# Mutating a minibinder against a Nudix hydrolase domain

The target is a Nudix hydrolase domain-containing protein from the Terrabacteria group.

Target sequence: MTKIRPLALGVICRGDDLLVFEGRDHAKGETYHRPLGGGIEFGETAAEALHREFQEELAAELTSVEQIAVLENVFTFEGRPGHEIVFLFTADLIDKAFYERDEVGVVLDDGARVHWLPMADVASGKAILYPDGLADLLAARD

Starting binder sequence: MKRKKKNYTDKEKGEIINKAFDYLDNYDEDLVAGLSLEELYDLLAAQFEDEGIVFDEEDIRIILRVYRGER

Computed backbone of the complex, before any changes:
Amino acid sequence: MTKIRPLALGVICRGDDLLVFEGRDHAKGETYHRPLGGGIEFGETAAEALHREFQEELAAELTSVEQIAVLENVFTFEGRPGHEIVFLFTADLIDKAFYERDEVGVVLDDGARVHWLPMADVASGKAILYPDGLADLLAARD
Amino acid sequence: MKRKKKNYTDKEKGEIINKAFDYLDNYDEDLVAGLSLEELYDLLAAQFEDEGIVFDEEDIRIILRVYRGER
Repeated sequence: MTKIRPLALGVICRGDDLLVFEGRDHAKGETYHRPLGGGIEFGETAAEALHREFQEELAAELTSVEQIAVLENVFTFEGRPGHEIVFLFTADLIDKAFYERDEVGVVLDDGARVHWLPMADVASGKAILYPDGLADLLAARD
Repeated sequence: MKRKKKNYTDKEKGEIINKAFDYLDNYDEDLVAGLSLEELYDLLAAQFEDEGIVFDEEDIRIILRVYRGER
């Protein structure tokens, strides 16, 4: 990919746990995690994209949506370059049932596992959280 | 419909995905990004049938994400 992607990501917390999907990168031989969200489409604001993506991926409505940062994310995935401008939000899920189970579901169009990731596992290096810099940003805001 | 499944190690998965990249890089990047999962599957199956390479649905999704610039 040779294009820079505008992206909206939603940080949803359950205490010290973060809502993430789980993915795999075979070139790195690693399992990784990232907040839910997706690309901003023509004619949307970043917040509008965030609402749409949570509806599409998890059938979830958001409240308390607040933009907290813009991150530059230059990365490799499956040995290929990627480049994103990430509009980062905090938010809450309106349906409390999502908070009452550890295995939240799957990304509806994709099948990726969605679960609550303990931030202690990220801090210890047990789990990988993308984009780079997100964990440090969240820790600095506490 | 002749869909075959083959067990690949993680390293072998990376290798077959890289072969797909080598082939697909001959296309316009935007053309590949615009394919449906079925269209991409059919394209790769046709190209790689003689080599005994089998792409499962997960492989096709990963390959398509790469061309769309997603993680």

All structures and binding changes described here are computed predictions, not experimental observations.

## 1. Position 29

With valine in place of Glu29, the complex is likely no different in strength from the starting one. In the binder's second helix, Glu29 lies against the target's Met1 and hydrogen-bonds to its backbone. Valine keeps the contact but cannot make that bond, which suggests the bond contributes little. The starting design remains the current lead.

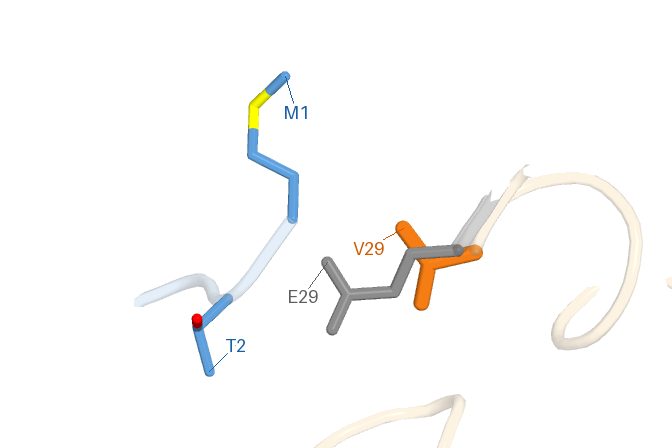
Valine in place of Glu29 near the target's Met1 and Thr2, with the old side chain gray, the new one orange and target residues blue. These views use one predicted model apiece and draw its polar contacts as dashes; only those that persist from model to model count as bonds in the text.

## 2. Positions 13, 18 and 66

Arginine in place of Lys13, phenylalanine in place of Asn18 and alanine in place of Val66: a worse predicted binder. In the current lead, Lys13 rests on the target's His26, Asn18 grazes its Glu78, and Val66 nestles against its Phe77, Glu78 and Arg80. The smaller alanine might leave a gap there, but the variant cannot be placed reliably and no mutation is isolated. None is kept.

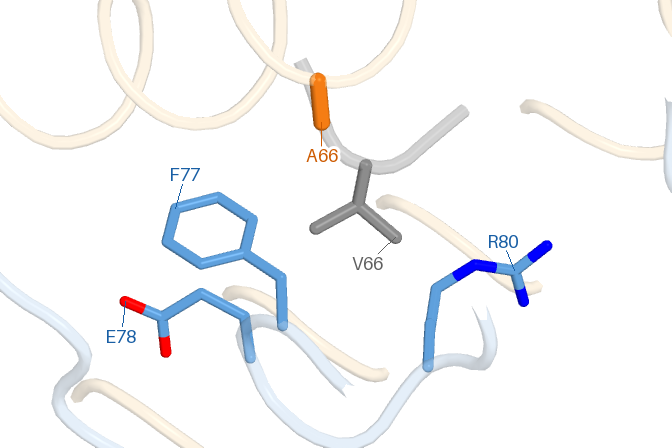
Alanine in place of Val66, with the target's Phe77, Glu78 and Arg80.

## 3. Positions 21, 62 and 66

Should tyrosine in place of Phe21, tyrosine in place of Ile62 and leucine in place of Val66 be adopted, the target is expected to be held more weakly. The three original residues together cover the target's Phe77, Glu78 and Arg80. Every replacement is larger, so crowding is plausible, though the binding geometry is too uncertain to confirm it. The current lead stands.

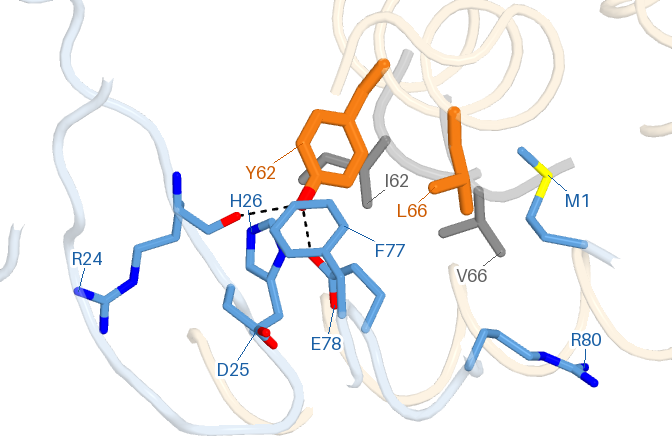
Tyrosine in place of Ile62 and leucine in place of Val66, with target residues including His26, Phe77, Glu78 and Arg80.

## 4. Positions 67 and 71

The complex bearing leucine in place of Tyr67 and methionine in place of Arg71 is likely about as tight as with the current lead. The binder's terminal Arg71 lies against the target's Tyr32, Phe75, Phe77 and Tyr130, with its positive charge close to the target's Lys28. Methionine keeps the aromatic contacts and removes that charge. Meanwhile, position 67 trades a faint touch on the target's Arg80 for one on Met1, and the binder's Phe21 leaves the target's Glu78. Gains and losses may cancel, and the pair is set aside.

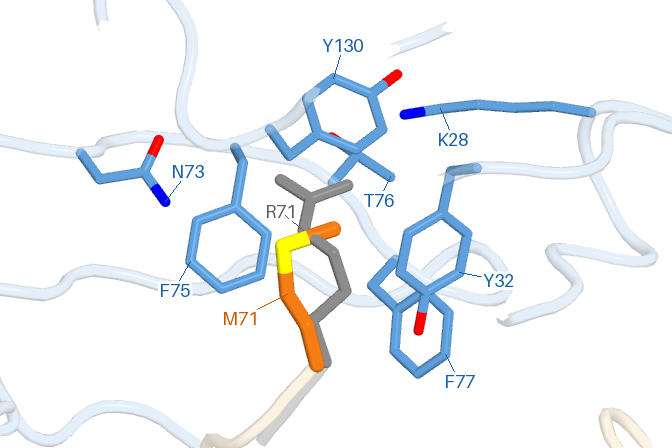
Methionine in place of Arg71, with target residues including Lys28, Tyr32, Phe75, Phe77 and Tyr130.

## 5. Position 71

Glutamine in place of Arg71: a better predicted binder. Like methionine, glutamine removes the charge near the target's Lys28 and stays against its Phe75, Phe77 and Tyr130. Its amide can also both donate and accept hydrogen bonds, and it bonds to the target's Arg34 and Asn73 while its backbone bonds to Tyr32. These polar contacts probably add what methionine could not. This variant becomes the current lead.

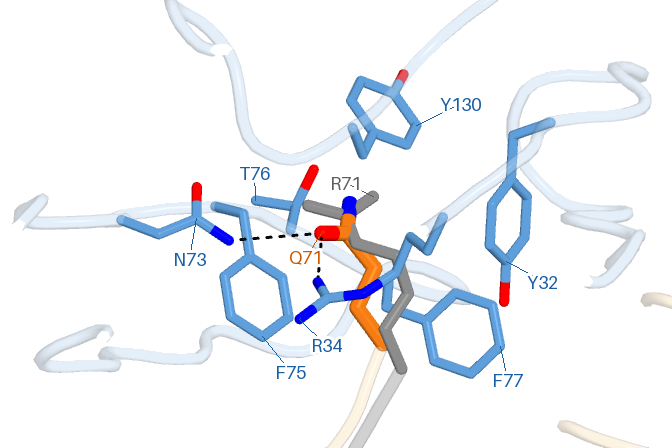
Glutamine in place of Arg71, with target residues including Tyr32, Arg34, Asn73, Phe75 and Tyr130.

## 6. Positions 58 and 68

Should aspartate in place of Glu58 and isoleucine in place of Arg68 be adopted, the modelled hold on the target will be far weaker. Both original residues sit in the fourth helix, Glu58 skimming the target's Arg24 and His26, and Arg68 its Met1 and Arg5. Such light contacts do not explain so large a loss, and no dependable complex emerges. Both replacements favor a helix less, which may matter. Neither is retained.

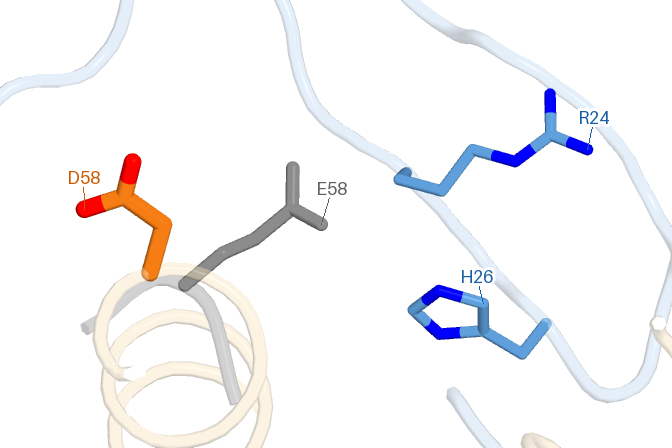
Aspartate in place of Glu58, overlaid on the earlier design's pose, with the target's Arg24 and His26.

## 7. Positions 58 and 68

With alanine in place of Glu58 and glutamate in place of Arg68, the complex is likely looser than with the current lead. Ala58 makes no lasting contact, while Glu68 hydrogen-bonds through its backbone to the target's Arg5. Elsewhere, the binder's Gln71 loses both its bond and its packing with the target's Arg34, which may outweigh the new bond. The pair is dropped.

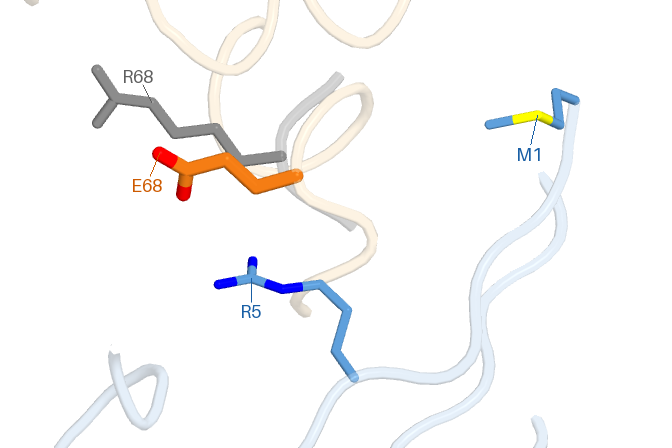
Glutamate in place of Arg68, with the target's Met1 and Arg5.

## 8. Positions 10 and 29

Glutamate in place of Asp10 and aspartate in place of Glu29: weaker predicted binding. Asp10, in the first helix, forms a salt bridge with the target's Arg24, and Glu29 leans on its Met1. Both mutations preserve charge but alter reach, so either could misplace a carboxylate. The variant's position on the target is unresolved, and the current lead is unchanged.

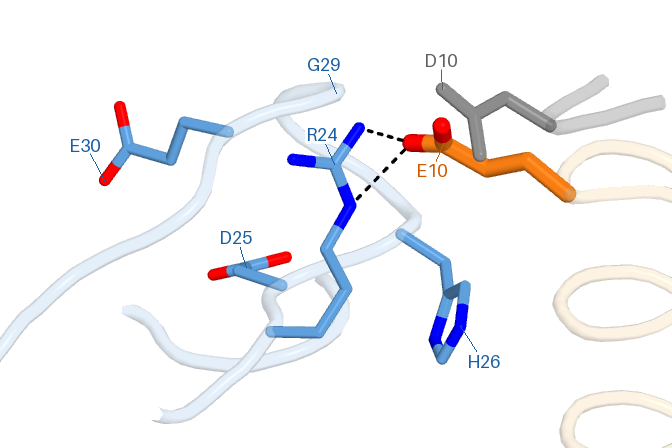
Glutamate in place of Asp10, with target residues including Arg24, His26 and Gly29.

## 9. Positions 30, 68 and 70

Should alanine in place of Asp30, proline in place of Arg68 and alanine in place of Glu70 be adopted, the target is predicted to be held much more weakly. The alanines remove the acids that pair Asp30 with the target's Lys3 and Glu70 with its Arg5. Proline, lacking a backbone NH, may also distort the end of the fourth helix. No trustworthy arrangement is found, so the causes stay entangled. All three are discarded.

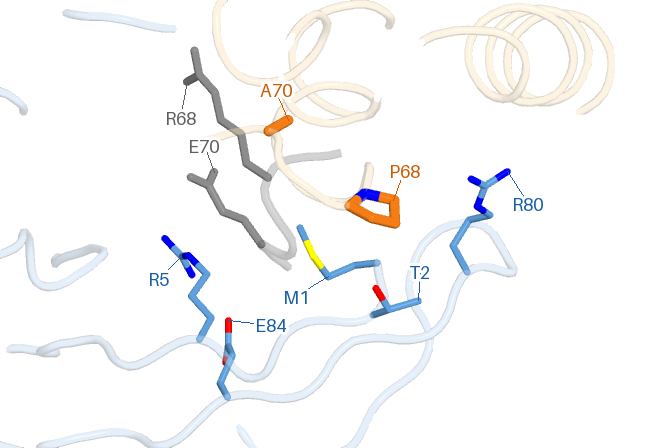
Alanine in place of Glu70 and proline in place of Arg68, overlaid on the earlier design's pose, with target residues including Met1 and Arg5.

## 10. Positions 29 and 65

The complex carrying aspartate in place of Glu29 and glutamine in place of Arg65 is likely looser than with the current lead. In the fourth helix, Arg65 lies against the target's Phe21 and Phe77 and forms a salt bridge with its Asp110, which neutral glutamine cannot do. However, Asp29 may also fit the target's Met1 poorly, and it appeared in trial 8 too. The variant docks ambiguously and is not kept.

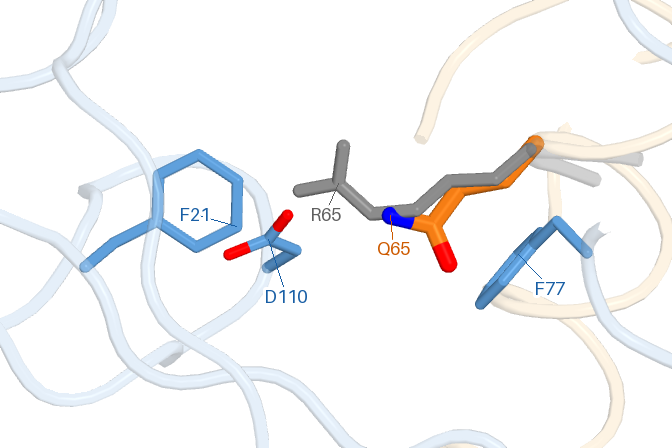
Glutamine in place of Arg65, with the target's Phe21, Phe77 and Asp110.

## 11. Positions 13, 21 and 23

Arginine in place of Lys13, tyrosine in place of Phe21 and isoleucine in place of Tyr23: improved predicted binding. Tyr21 stays against the target's Arg80 and, having a hydroxyl that phenylalanine lacks, now hydrogen-bonds to the backbone of Glu78. Arg13 meets the target's His26 as lysine did, and position 23 remains off the interface.

Elsewhere, the binder's Asp10 reaches the target's His26 and its Glu29 bonds to Thr2, while its Ile62 leaves Phe77. The tyrosine's bond is a plausible contributor, but credit belongs to the set, and all three enter the current lead. Arg13 and Tyr21 also appeared in trials 2 and 3, so a losing combination need not condemn each member.

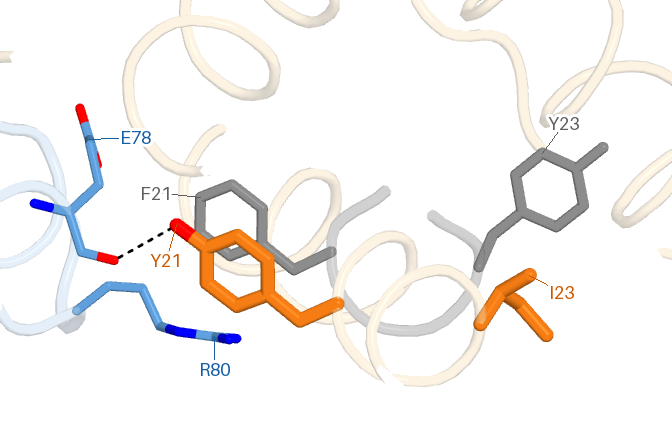
Tyrosine in place of Phe21 and isoleucine in place of Tyr23, with the target's Glu78 and Arg80.

## 12. Position 25

Should glutamate in place of Asp25 be adopted, the computed grip on the target will be far weaker. The binder's Asp25, in the first helix, forms a salt bridge with the target's Arg80. Glutamate has the same charge and just one more methylene, yet the complex no longer takes a well-defined shape. The site appears to need aspartate's shorter reach, and Asp25 stays.

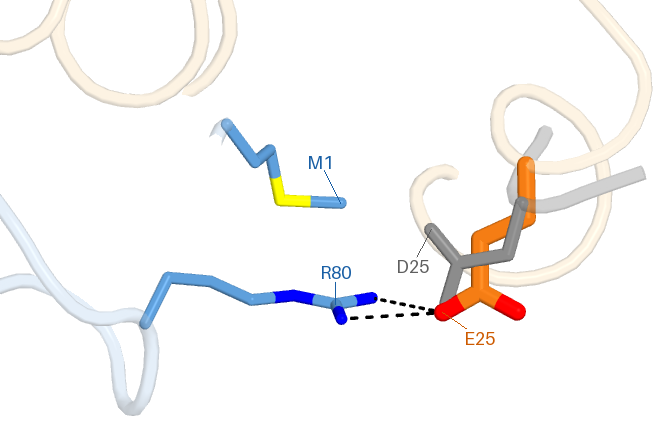
Glutamate in place of Asp25, with the target's Met1 and Arg80.

## 13. Position 65

With tyrosine in place of Arg65, the complex is likely much looser than with the current lead. Tyrosine cannot reproduce arginine's salt bridge to the target's Asp110, and its rigid ring may be hard to fit near the target's Phe77. Both explanations are tentative, since the variant finds no convincing placement. Arg65 is retained.

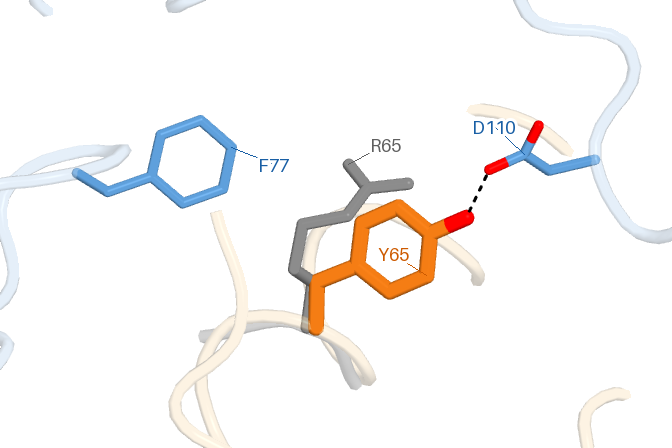
Tyrosine in place of Arg65, with the target's Phe77 and Asp110.

## 14. Position 14

Serine in place of Gly14: tighter predicted binding. Glycine, having no side chain, only brushes the target's His26, whereas serine sits against it. The small side chain probably fills spare room, and replacing flexible glycine may also steady the first helix. Ser14 joins the current lead.

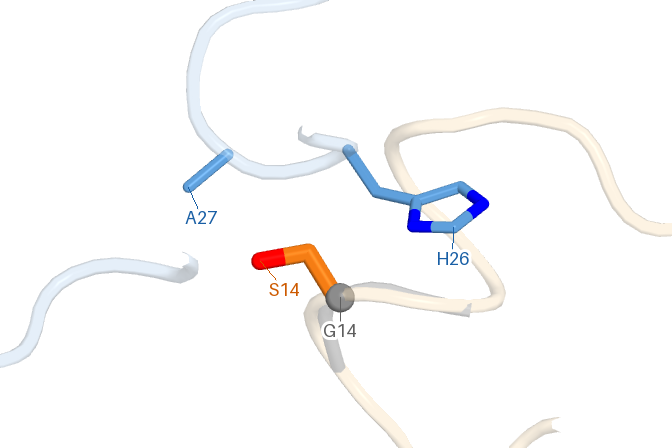
Serine in place of Gly14, with the target's His26 and Ala27.

## 15. Position 67

Should threonine in place of Tyr67 be adopted, the target is expected to be held less tightly. Tyrosine makes glancing contact with the target's Met1 and Arg80, and threonine retains only the touch on Met1. That hardly explains the loss, since leucine did likewise in trial 4, albeit with a second mutation. Small, β-branched threonine may support the fourth helix less well than either. Tyr67 stays.

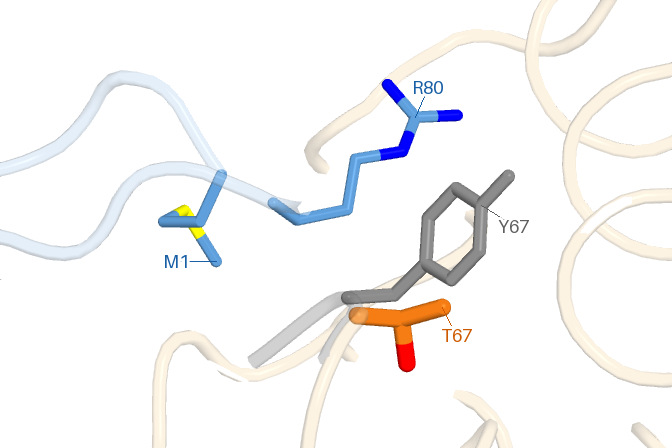
Threonine in place of Tyr67, with the target's Met1 and Arg80.

## 16. Positions 61 and 65

The complex bearing histidine in place of Arg61 and lysine in place of Arg65 is likely far looser than with the current lead. Arg61 engages the target's Asp109 through a salt bridge and a backbone hydrogen bond, and rests on Asp110. Shorter, mostly neutral histidine loses all of this. Position 65, where arginine in the current lead lies against the target's Phe77, now bridges to both aspartates.

Further off, the binder's Gln71 leaves the target's Phe75 and Tyr130, and its Glu29 loses a bond to Thr2. New salt bridges apparently cannot offset these losses, and the pair is rejected.

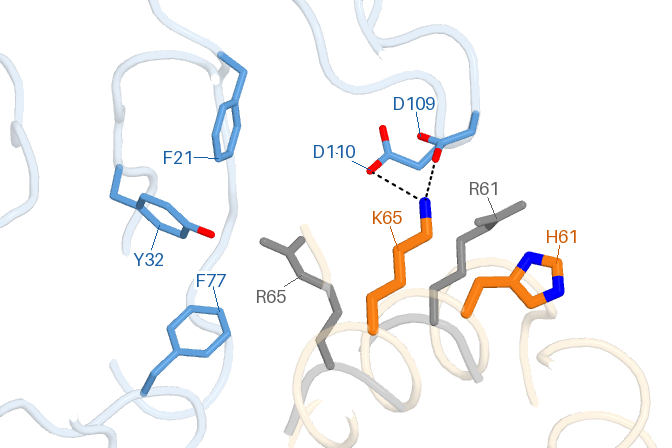
Lysine in place of Arg65 and histidine in place of Arg61, with target residues including Phe77, Asp109 and Asp110.

## 17. Positions 59 and 62

Leucine in place of Asp59 and threonine in place of Ile62: a better predicted binder. Thr62 touches the target's Phe77 as well as Glu78, where isoleucine reached only Glu78. Position 59 makes no lasting contact either way, though leucine may favor the helix.

The binder's Glu58 now hydrogen-bonds to the target's His26, and its Gln71 bonds to Arg34 while leaving Phe77. The bond from the binder's Glu29 to the target's Thr2 disappears. The pair may reseat the fourth helix slightly, and both mutations are carried forward.

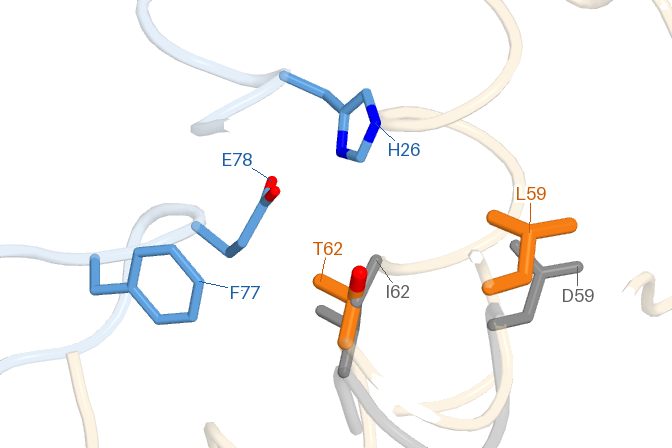
Threonine in place of Ile62 and leucine in place of Asp59, with the target's His26, Phe77 and Glu78.

## What the predictions favor

The best design overall comes from trial 17 and carries Arg13, Ser14, Tyr21, Ile23, Leu59, Thr62 and Gln71. It is predicted to bind far better than the starting design, through a confidently modelled interface.

Final binder sequence: MKRKKKNYTDKERSEIINKAYDILDNYDEDLVAGLSLEELYDLLAAQFEDEGIVFDEELIRTILRVYRGEQ

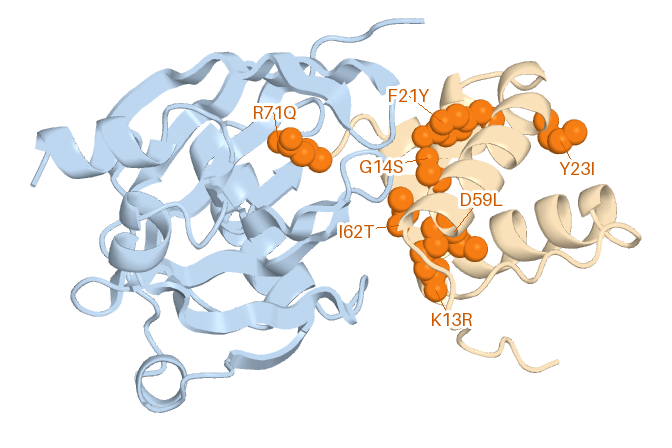
The final complex, with the target pale blue, the binder pale orange and side chains that differ from the start as orange spheres.

The predictions favor acids facing the target's basic residues: Asp10 for Arg24, Asp25 for Arg80 and Asp30 for Lys3. Opposite the target's Asp109 and Asp110, they favor arginines at binder positions 61 and 65.

Around the target's Phe77, Glu78 and Arg80, the preferred binder residues are compact Thr62 and Val66, with Tyr21 reaching the backbone of Glu78. The target's His26 is best surrounded by the binder's Asp10, Arg13, Ser14 and Glu58. At position 71, a neutral amide suits the target's mix of aromatic rings with Arg34 and Asn73.

The clearest things to avoid, each predicted to weaken binding on its own, are a longer acid at binder position 25, tyrosine at 65 and threonine at 67. Extra bulk at 62 and 66, proline at 68 and removal of the acids at 30 and 70 are also suspect, but were tried only in combination.